Student: The target is a hydrophobin from Agaricomycetes: MKLTSTTLSALTLPTLLAVTHVAGICPGFNFGIGNVIPQGQIGSAFVNRWNVYDDSCNIVDGLTTSGNPCTAGIFGCTGSPITFNRYTSTFTGLTFACRTDPNSGRCGNDVISVCCRNDGH

The starting design is a 91-residue minibinder: DKDEEKQLKKLAEAAKRVFEERIKPRFRSMPEVTDEMVEERIKRFVEEMVDIFKAYQREQGGVDEEIIEKIRKDYFKKYKKELENFLKELQ

Folding the sequences together gives this model.
Amino acid sequence: MKLTSTTLSALTLPTLLAVTHVAGICPGFNFGIGNVIPQGQIGSAFVNRWNVYDDSCNIVDGLTTSGNPCTAGIFGCTGSPITFNRYTSTFTGLTFACRTDPNSGRCGNDVISVCCRNDGH
Amino acid sequence: DKDEEKQLKKLAEAAKRVFEERIKPRFRSMPEVTDEMVEERIKRFVEEMVDIFKAYQREQGGVDEEIIEKIRKDYFKKYKKELENFLKELQ
Repeated sequence: MKLTSTTLSALTLPTLLAVTHVAGICPGFNFGIGNVIPQGQIGSAFVNRWNVYDDSCNIVDGLTTSGNPCTAGIFGCTGSPITFNRYTSTFTGLTFACRTDPNSGRCGNDVISVCCRNDGH
Repeated sequence: DKDEEKQLKKLAEAAKRVFEERIKPRFRSMPEVTDEMVEERIKRFVEEMVDIFKAYQREQGGVDEEIIEKIRKDYFKKYKKELENFLKELQ
């Protein structure tokens, strides 16, 4: 004699937990570079900072300088005004290609200027 | 002189902020940290600070390499030790 269990699985349609993941600040990329953050002056030299963020807005690298950010070994640049096109990690030495991206976001008040990803080298 | 001392103090404050806000947190998140990684990163950090002070000295008429070498040596010793102590606390 068969025991039939007729528990209707409640097809609670899984309410779409529309986990609208907040897409990372640079969807499809590894890092974002923020904008210039003034840090004050030493003498008449203005000191500036640029942060490198991971997808969760953790600061993972950056540059503090009173000079040209394109000549410090961490960023490659194009154009005037400066647009970063390359980021070399000061922790790993790995290099990432960077470009502007219409889907880039922000980390707090720091608007992401370029998104960077491993370009295979 | 008194202006130079003021600017050295400002450099030390900037260096501490960079170290606390950028260097220490990154090493906290790394799965494997070697002595070579610590030395290389501190060396680069110190050169960033040295380059800022060199820019100030150029405004004053030229770079005093004796002062620069003292900054480089003192900052490397200080911040390498501080990073090493921080990493030991993470154990």

Where do they meet?

Tutor: Two binder helices lie across target strands bearing I42, V47, R49 and T64, and reach target loops around S44 and F91. Every structure and outcome here comes from prediction, with nothing measured. We compare each variant of the binder with the template, meaning the best design so far.

Student: Does E21Y strengthen how the binder holds onto the target?

Tutor: Yes, predicted binding is far stronger, and this becomes the template. The contacts don't explain why: E21 forms a salt bridge with target R49, whereas Y21 has no steady partner. A modelled salt bridge is evidently not always worth keeping.

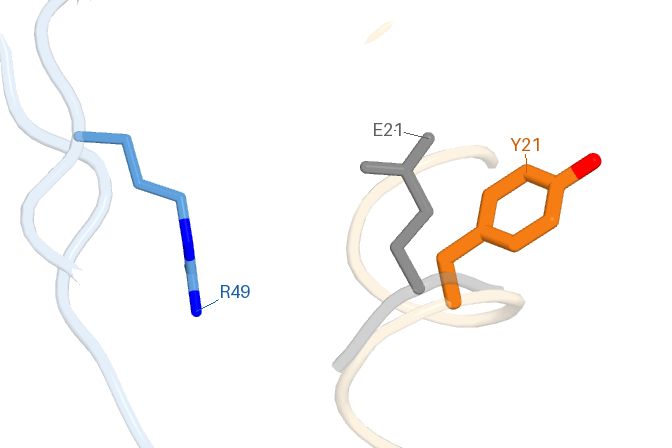
E21Y beside target R49, with the old side chain gray, the new one orange and the target's residues blue. These views use one predicted model apiece and draw its polar contacts as dashes; only those that persist from model to model count as bonds in the text.

Student: Can the variant with R22I and R41Y out-bind the template?

Tutor: No, it is predicted to fall short. I22 still touches target R49 and I59, without putting a positive charge beside R49. However, Y41 keeps only target F91, giving up arginine's hydrogen bond and packing with target T90. That loss may outweigh any relief of repulsion, but neither mutation is isolated.

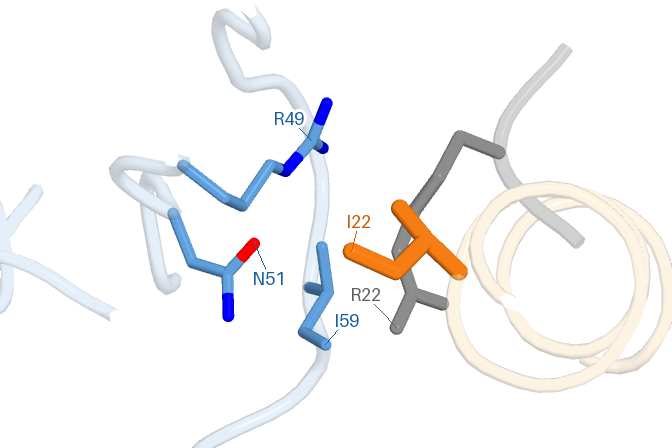
R22I with target R49, N51 and I59.

Student: Could F27W with R44T weaken the interaction?

Tutor: Yes, it likely weakens it greatly in the model. F27 rests against target F91, while R44 touches target T90 and hydrogen-bonds to the backbone of target A72. Neither replacement keeps a steady contact. Perhaps tryptophan is too bulky to fit and threonine too short to reach.

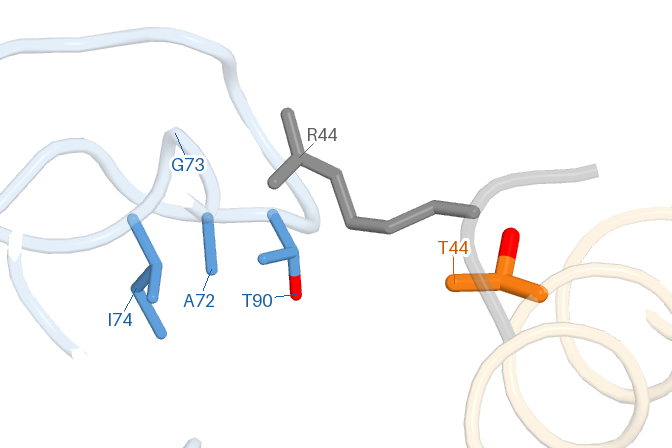
R44T with target A72, G73, I74 and T90.

Student: Could you help me understand how R44N affects recognition of the target?

Tutor: Predicted recognition suffers. N44 loses the backbone hydrogen bond to target A72 and only grazes target T90. This mutation stands alone, so position 44 matters in itself. Asparagine can donate hydrogen bonds too, which suggests that arginine's length or charge is what is missing.

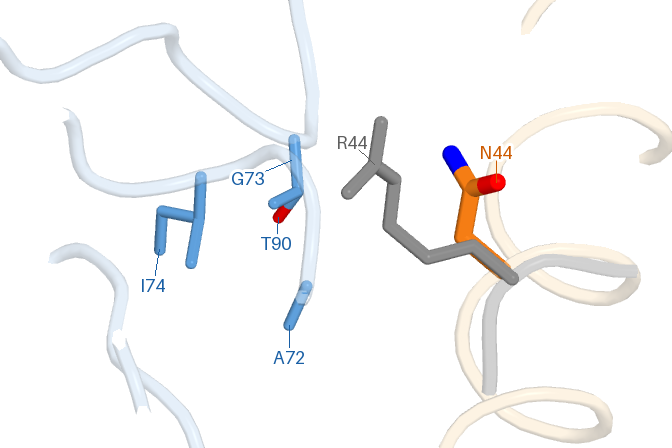
R44N with target A72, G73, I74 and T90.

Student: Do F27V and I52G strengthen the binder's hold?

Tutor: No, predicted binding gets far weaker, and the binder cannot be placed reliably. In the template, F27 meets target F91, and I52 nestles among target I42, V47, T64 and T65. Shrinking both plausibly strips packing from two patches, and glycine may also destabilise the second helix.

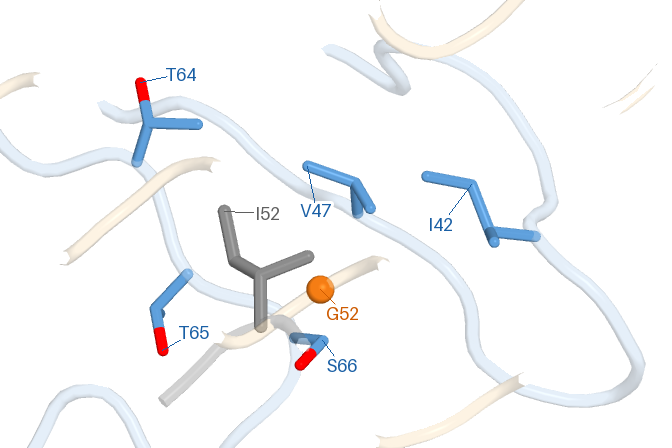
I52G with target I42, V47, T64, T65 and S66.

Student: Can the A14I variant out-bind the template?

Tutor: No, the prediction is a tie, so the template stays. A14 has no steady contact, while I14 reaches from the first helix to target Q39, I42 and V47. Binder R22 also shifts from target R49 toward D61 and G62. The contacts alone don't show why the added packing brings no gain.

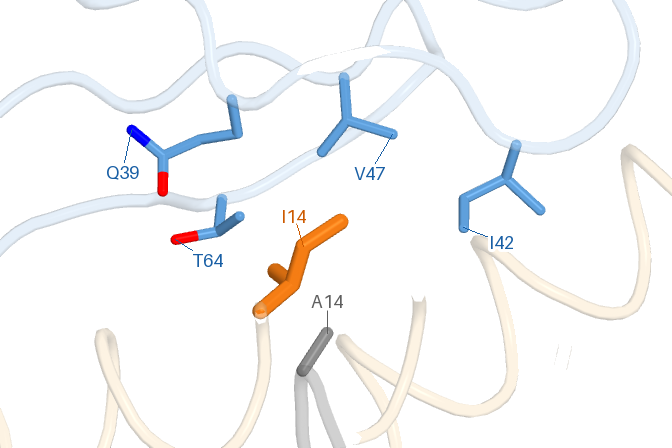
A14I with target Q39, I42, V47 and T64.

Student: Could E40K weaken the interaction?

Tutor: Unlikely; it is expected to stay similar, and the template is unchanged. Neither glutamate nor lysine at this second-helix position steadily touches the target, which probably explains why reversing the charge matters so little.

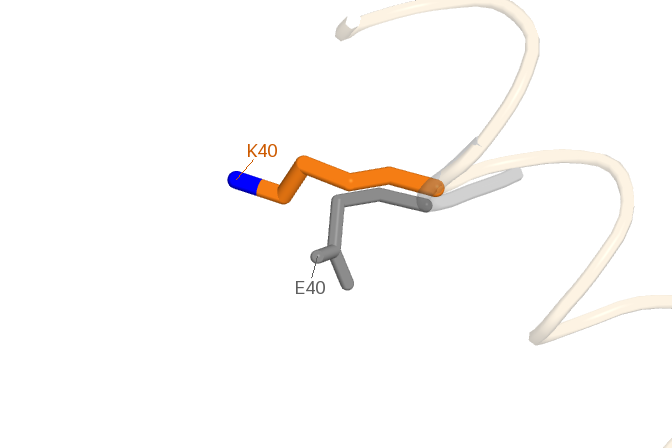
E40K, with no target residue near enough to be drawn.

Student: I wonder what F27D with R44E does to recognition.

Tutor: It suffers badly in the prediction, which yields no dependable pose. Aspartate puts a charge where F27 meets the aromatic ring of target F91. Glutamate cannot donate the hydrogen bond that R44 gives the backbone of target A72. Either mismatch could contribute.

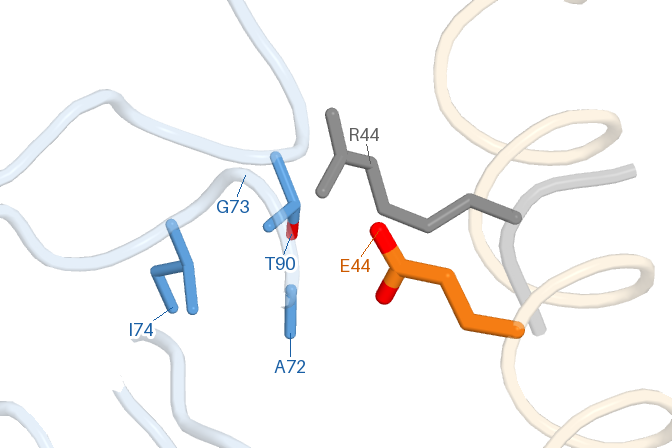
R44E laid onto the earlier design's pose, with target A72, G73, I74 and T90.

Student: Does A14I together with R22M strengthen the hold?

Tutor: Yes, it strengthens predicted binding, and both mutations join the template. I14 again covers target Q39, I42 and V47. M22 lies against target I37 and R49 without arginine's like charge, and binder R17 gains hydrogen bonds to target Q39.

Since A14I alone ties, R22M appears to make the difference, at least alongside I14. Relief of repulsion is a plausible reason, though the variant with R22I and R41Y shows that a neutral residue here guarantees nothing.

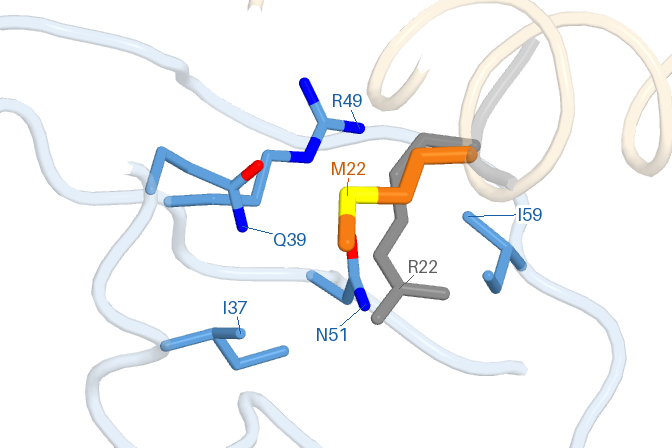
R22M, with the old binder laid onto the new pose, beside target I37, Q39, R49, N51 and I59.

Student: Can the variant with L11F and R17P out-bind this template?

Tutor: No, it is predicted to fall far short. L11 only brushes target I42, and F11 finds no steady partner. P17 loses arginine's hydrogen bonds to target Q39. The pose shifts, and binder Q7 and K10 lose their bonds to the target backbone. Proline lacks the amide hydrogen that helices rely on, so it may distort the first helix, although L11F could share the blame.

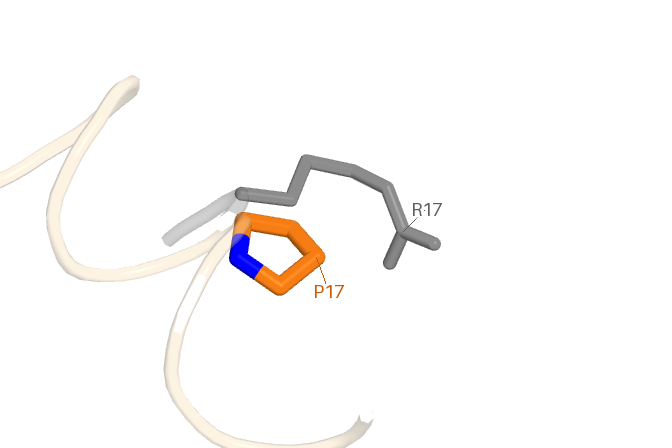
R17P, with the old binder laid onto the new pose and no target residue near enough to be drawn.

Student: Could M22L weaken the interaction?

Tutor: Unlikely; computed binding stays similar, and the template keeps M22. Leucine holds the contact with target R49 while trading target I37 for G62. Either uncharged, hydrophobic side chain seems able to lie along that arginine.

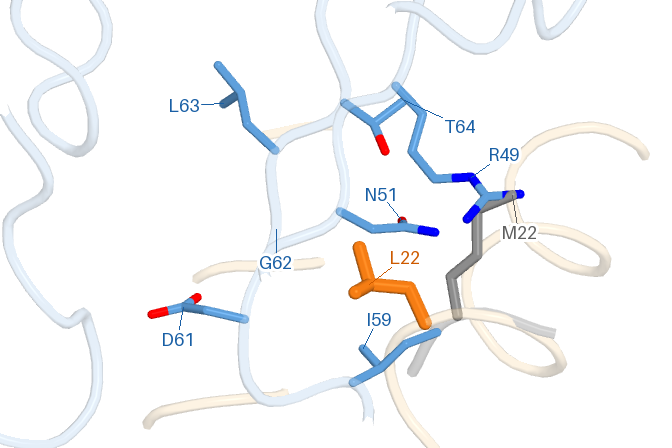
M22L with target R49, N51, I59, D61, G62, L63 and T64.

Student: How do R26I and E40K affect how well the binder recognises the target?

Tutor: Predicted recognition improves, and both enter the template. R26 touches target V60 and F91 and hydrogen-bonds to the V60 backbone. I26 gives up that bond but fits against target I59, V60, D61 and F91, a largely hydrophobic patch. K40, unlike E40, bonds to the backbone of target F91. The earlier tie for E40K points toward R26I, but lysine has a contact here that it lacks there, so both may help.

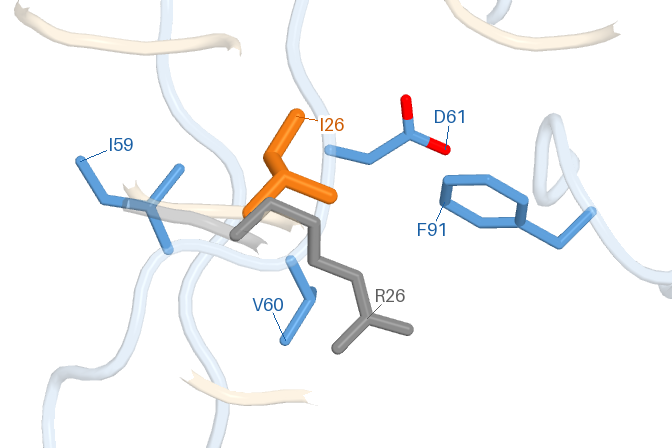
R26I with target I59, V60, D61 and F91.

Student: Do S29N and K40R strengthen the hold?

Tutor: No, modelled binding stays roughly where it is, and so does the template. N29 adds a hydrogen bond to target N58, which S29 already touches. R40 keeps lysine's bond to target F91 and also leans on target T90. Polar groups give up water to pair with each other, which may be why the extra bond buys little.

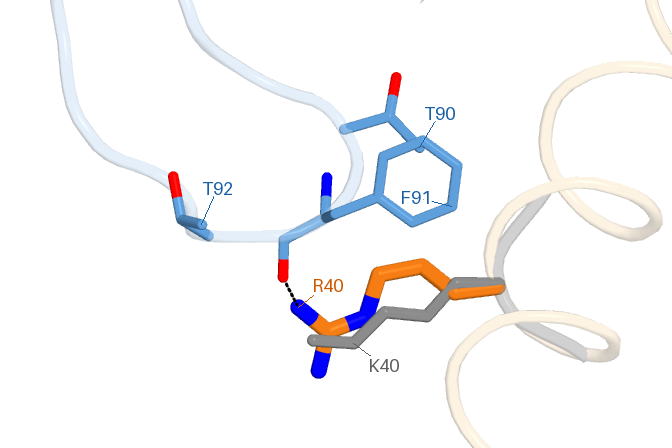
K40R with target T90, F91 and T92.

Student: Can the variant with I14L and E59D out-bind the template?

Tutor: No, it ties in the prediction and is not carried forward. L14 retains target Q39 and V47 but loses I42. The shorter D59 hardly reaches target S44, losing the hydrogen bonds that E59 makes there. Those bonds appear dispensable in this setting.

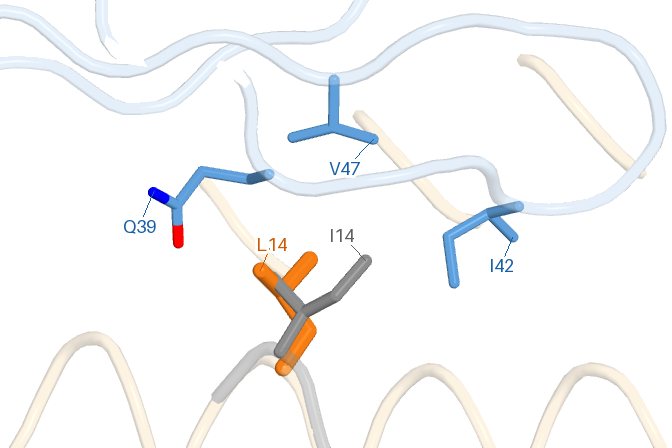
I14L with target Q39, I42 and V47.

Student: Could R41M with M49E weaken the interaction?

Tutor: Unlikely; it is expected to stay similar, so the template stands. M41 preserves packing against target T90 and F91, but loses the salt bridge to target D61 and the backbone bond to G62. E49 drops methionine's contact with target T64. Binder R44 picks up a salt bridge with D61, which may compensate.

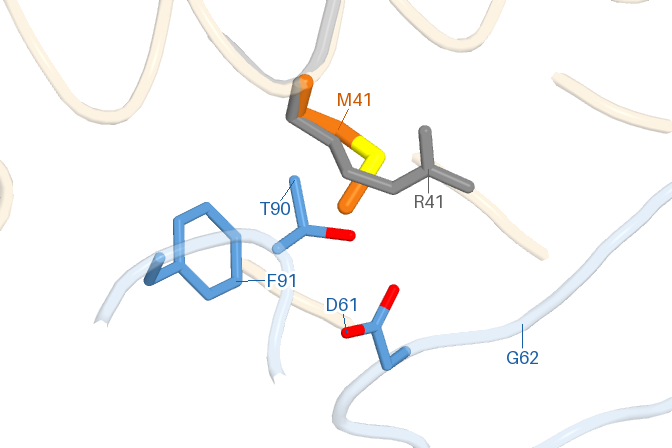
R41M with target D61, G62, T90 and F91.

Student: Could you help me understand the effect of I14T with E48K on recognition?

Tutor: Predicted recognition suffers severely, and no trustworthy pose emerges. Threonine offers less hydrophobic surface where I14 meets target Q39, I42 and V47. Lysine reverses the charge of E48, which lies against target L63 and T64 and bonds to the T64 backbone. Since alanine is tolerated at position 14 in an earlier template, E48K is the likelier culprit, but no variant isolates it.

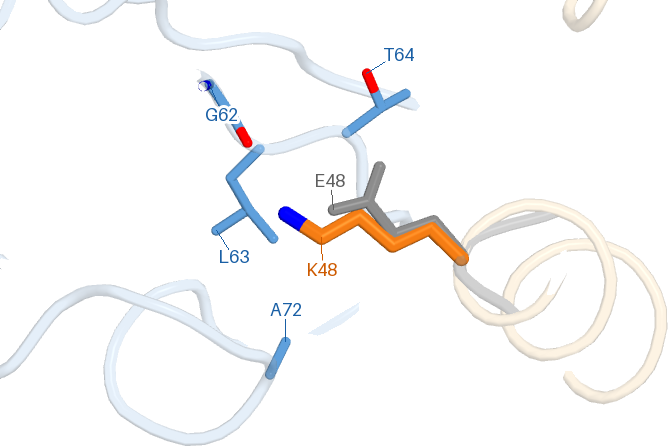
E48K laid onto the earlier design's pose, with target G62, L63, T64 and A72.

Student: Do M30N and E48I strengthen the hold?

Tutor: No, predicted binding gets weaker, and neither is kept. M30, in the binder's loop, rests on target F91, which N30 scarcely touches. I48 still meets target T64 but loses the backbone hydrogen bond and the contact with target L63. Either loss could account for the decline.

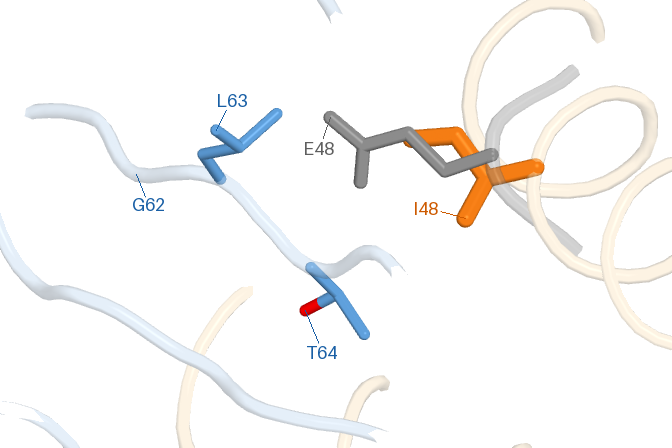
E48I with target G62, L63 and T64.

Student: Which design comes out best overall?

Tutor: The template carrying A14I, E21Y, R22M, R26I and E40K. It is predicted to bind far better than the start, with a confidently modelled interface.

Its sequence is: DKDEEKQLKKLAEIAKRVFEYMIKPIFRSMPEVTDEMVEKRIKRFVEEMVDIFKAYQREQGGVDEEIIEKIRKDYFKKYKKELENFLKELQ

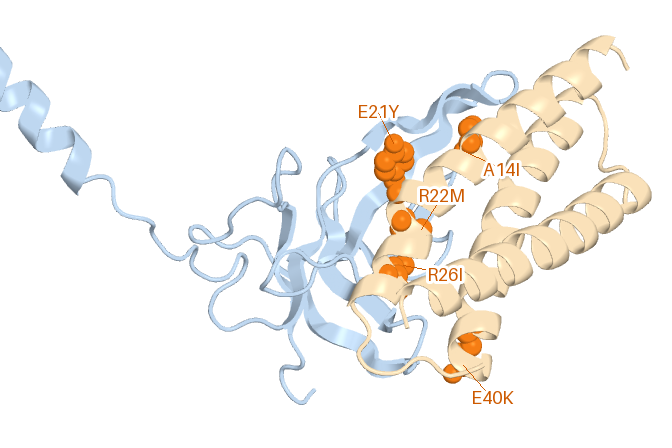
The whole final complex, with the target pale blue, the binder pale orange and the side chains that differ from the start as orange spheres.

Student: So what does this target want from a binder?

Tutor: The predictions favor hydrophobic packing on two patches. Around target I42 and V47, the binder supplies I52, Y56 and isoleucine or leucine at 14. Around target I59, V60 and F91, it supplies I26, F27 and M30. Between them, beside target R49, methionine or leucine suits position 22, and tyrosine beats glutamate at 21 for reasons the contacts leave open.

They also favor keeping long polar side chains: binder R44 by target T90, E48 by the backbone of target T64, and R17 by target Q39. Binder positions 29, 40, 49 and 59 look more forgiving, as does 41 when its packing against target T90 and F91 survives.

They disfavor shortening binder R44, and combinations that replace F27 or E48, or put proline at 17 or glycine at 52 within the helices. Apart from R44, those warnings rest on paired mutations, so each residue's share remains an inference.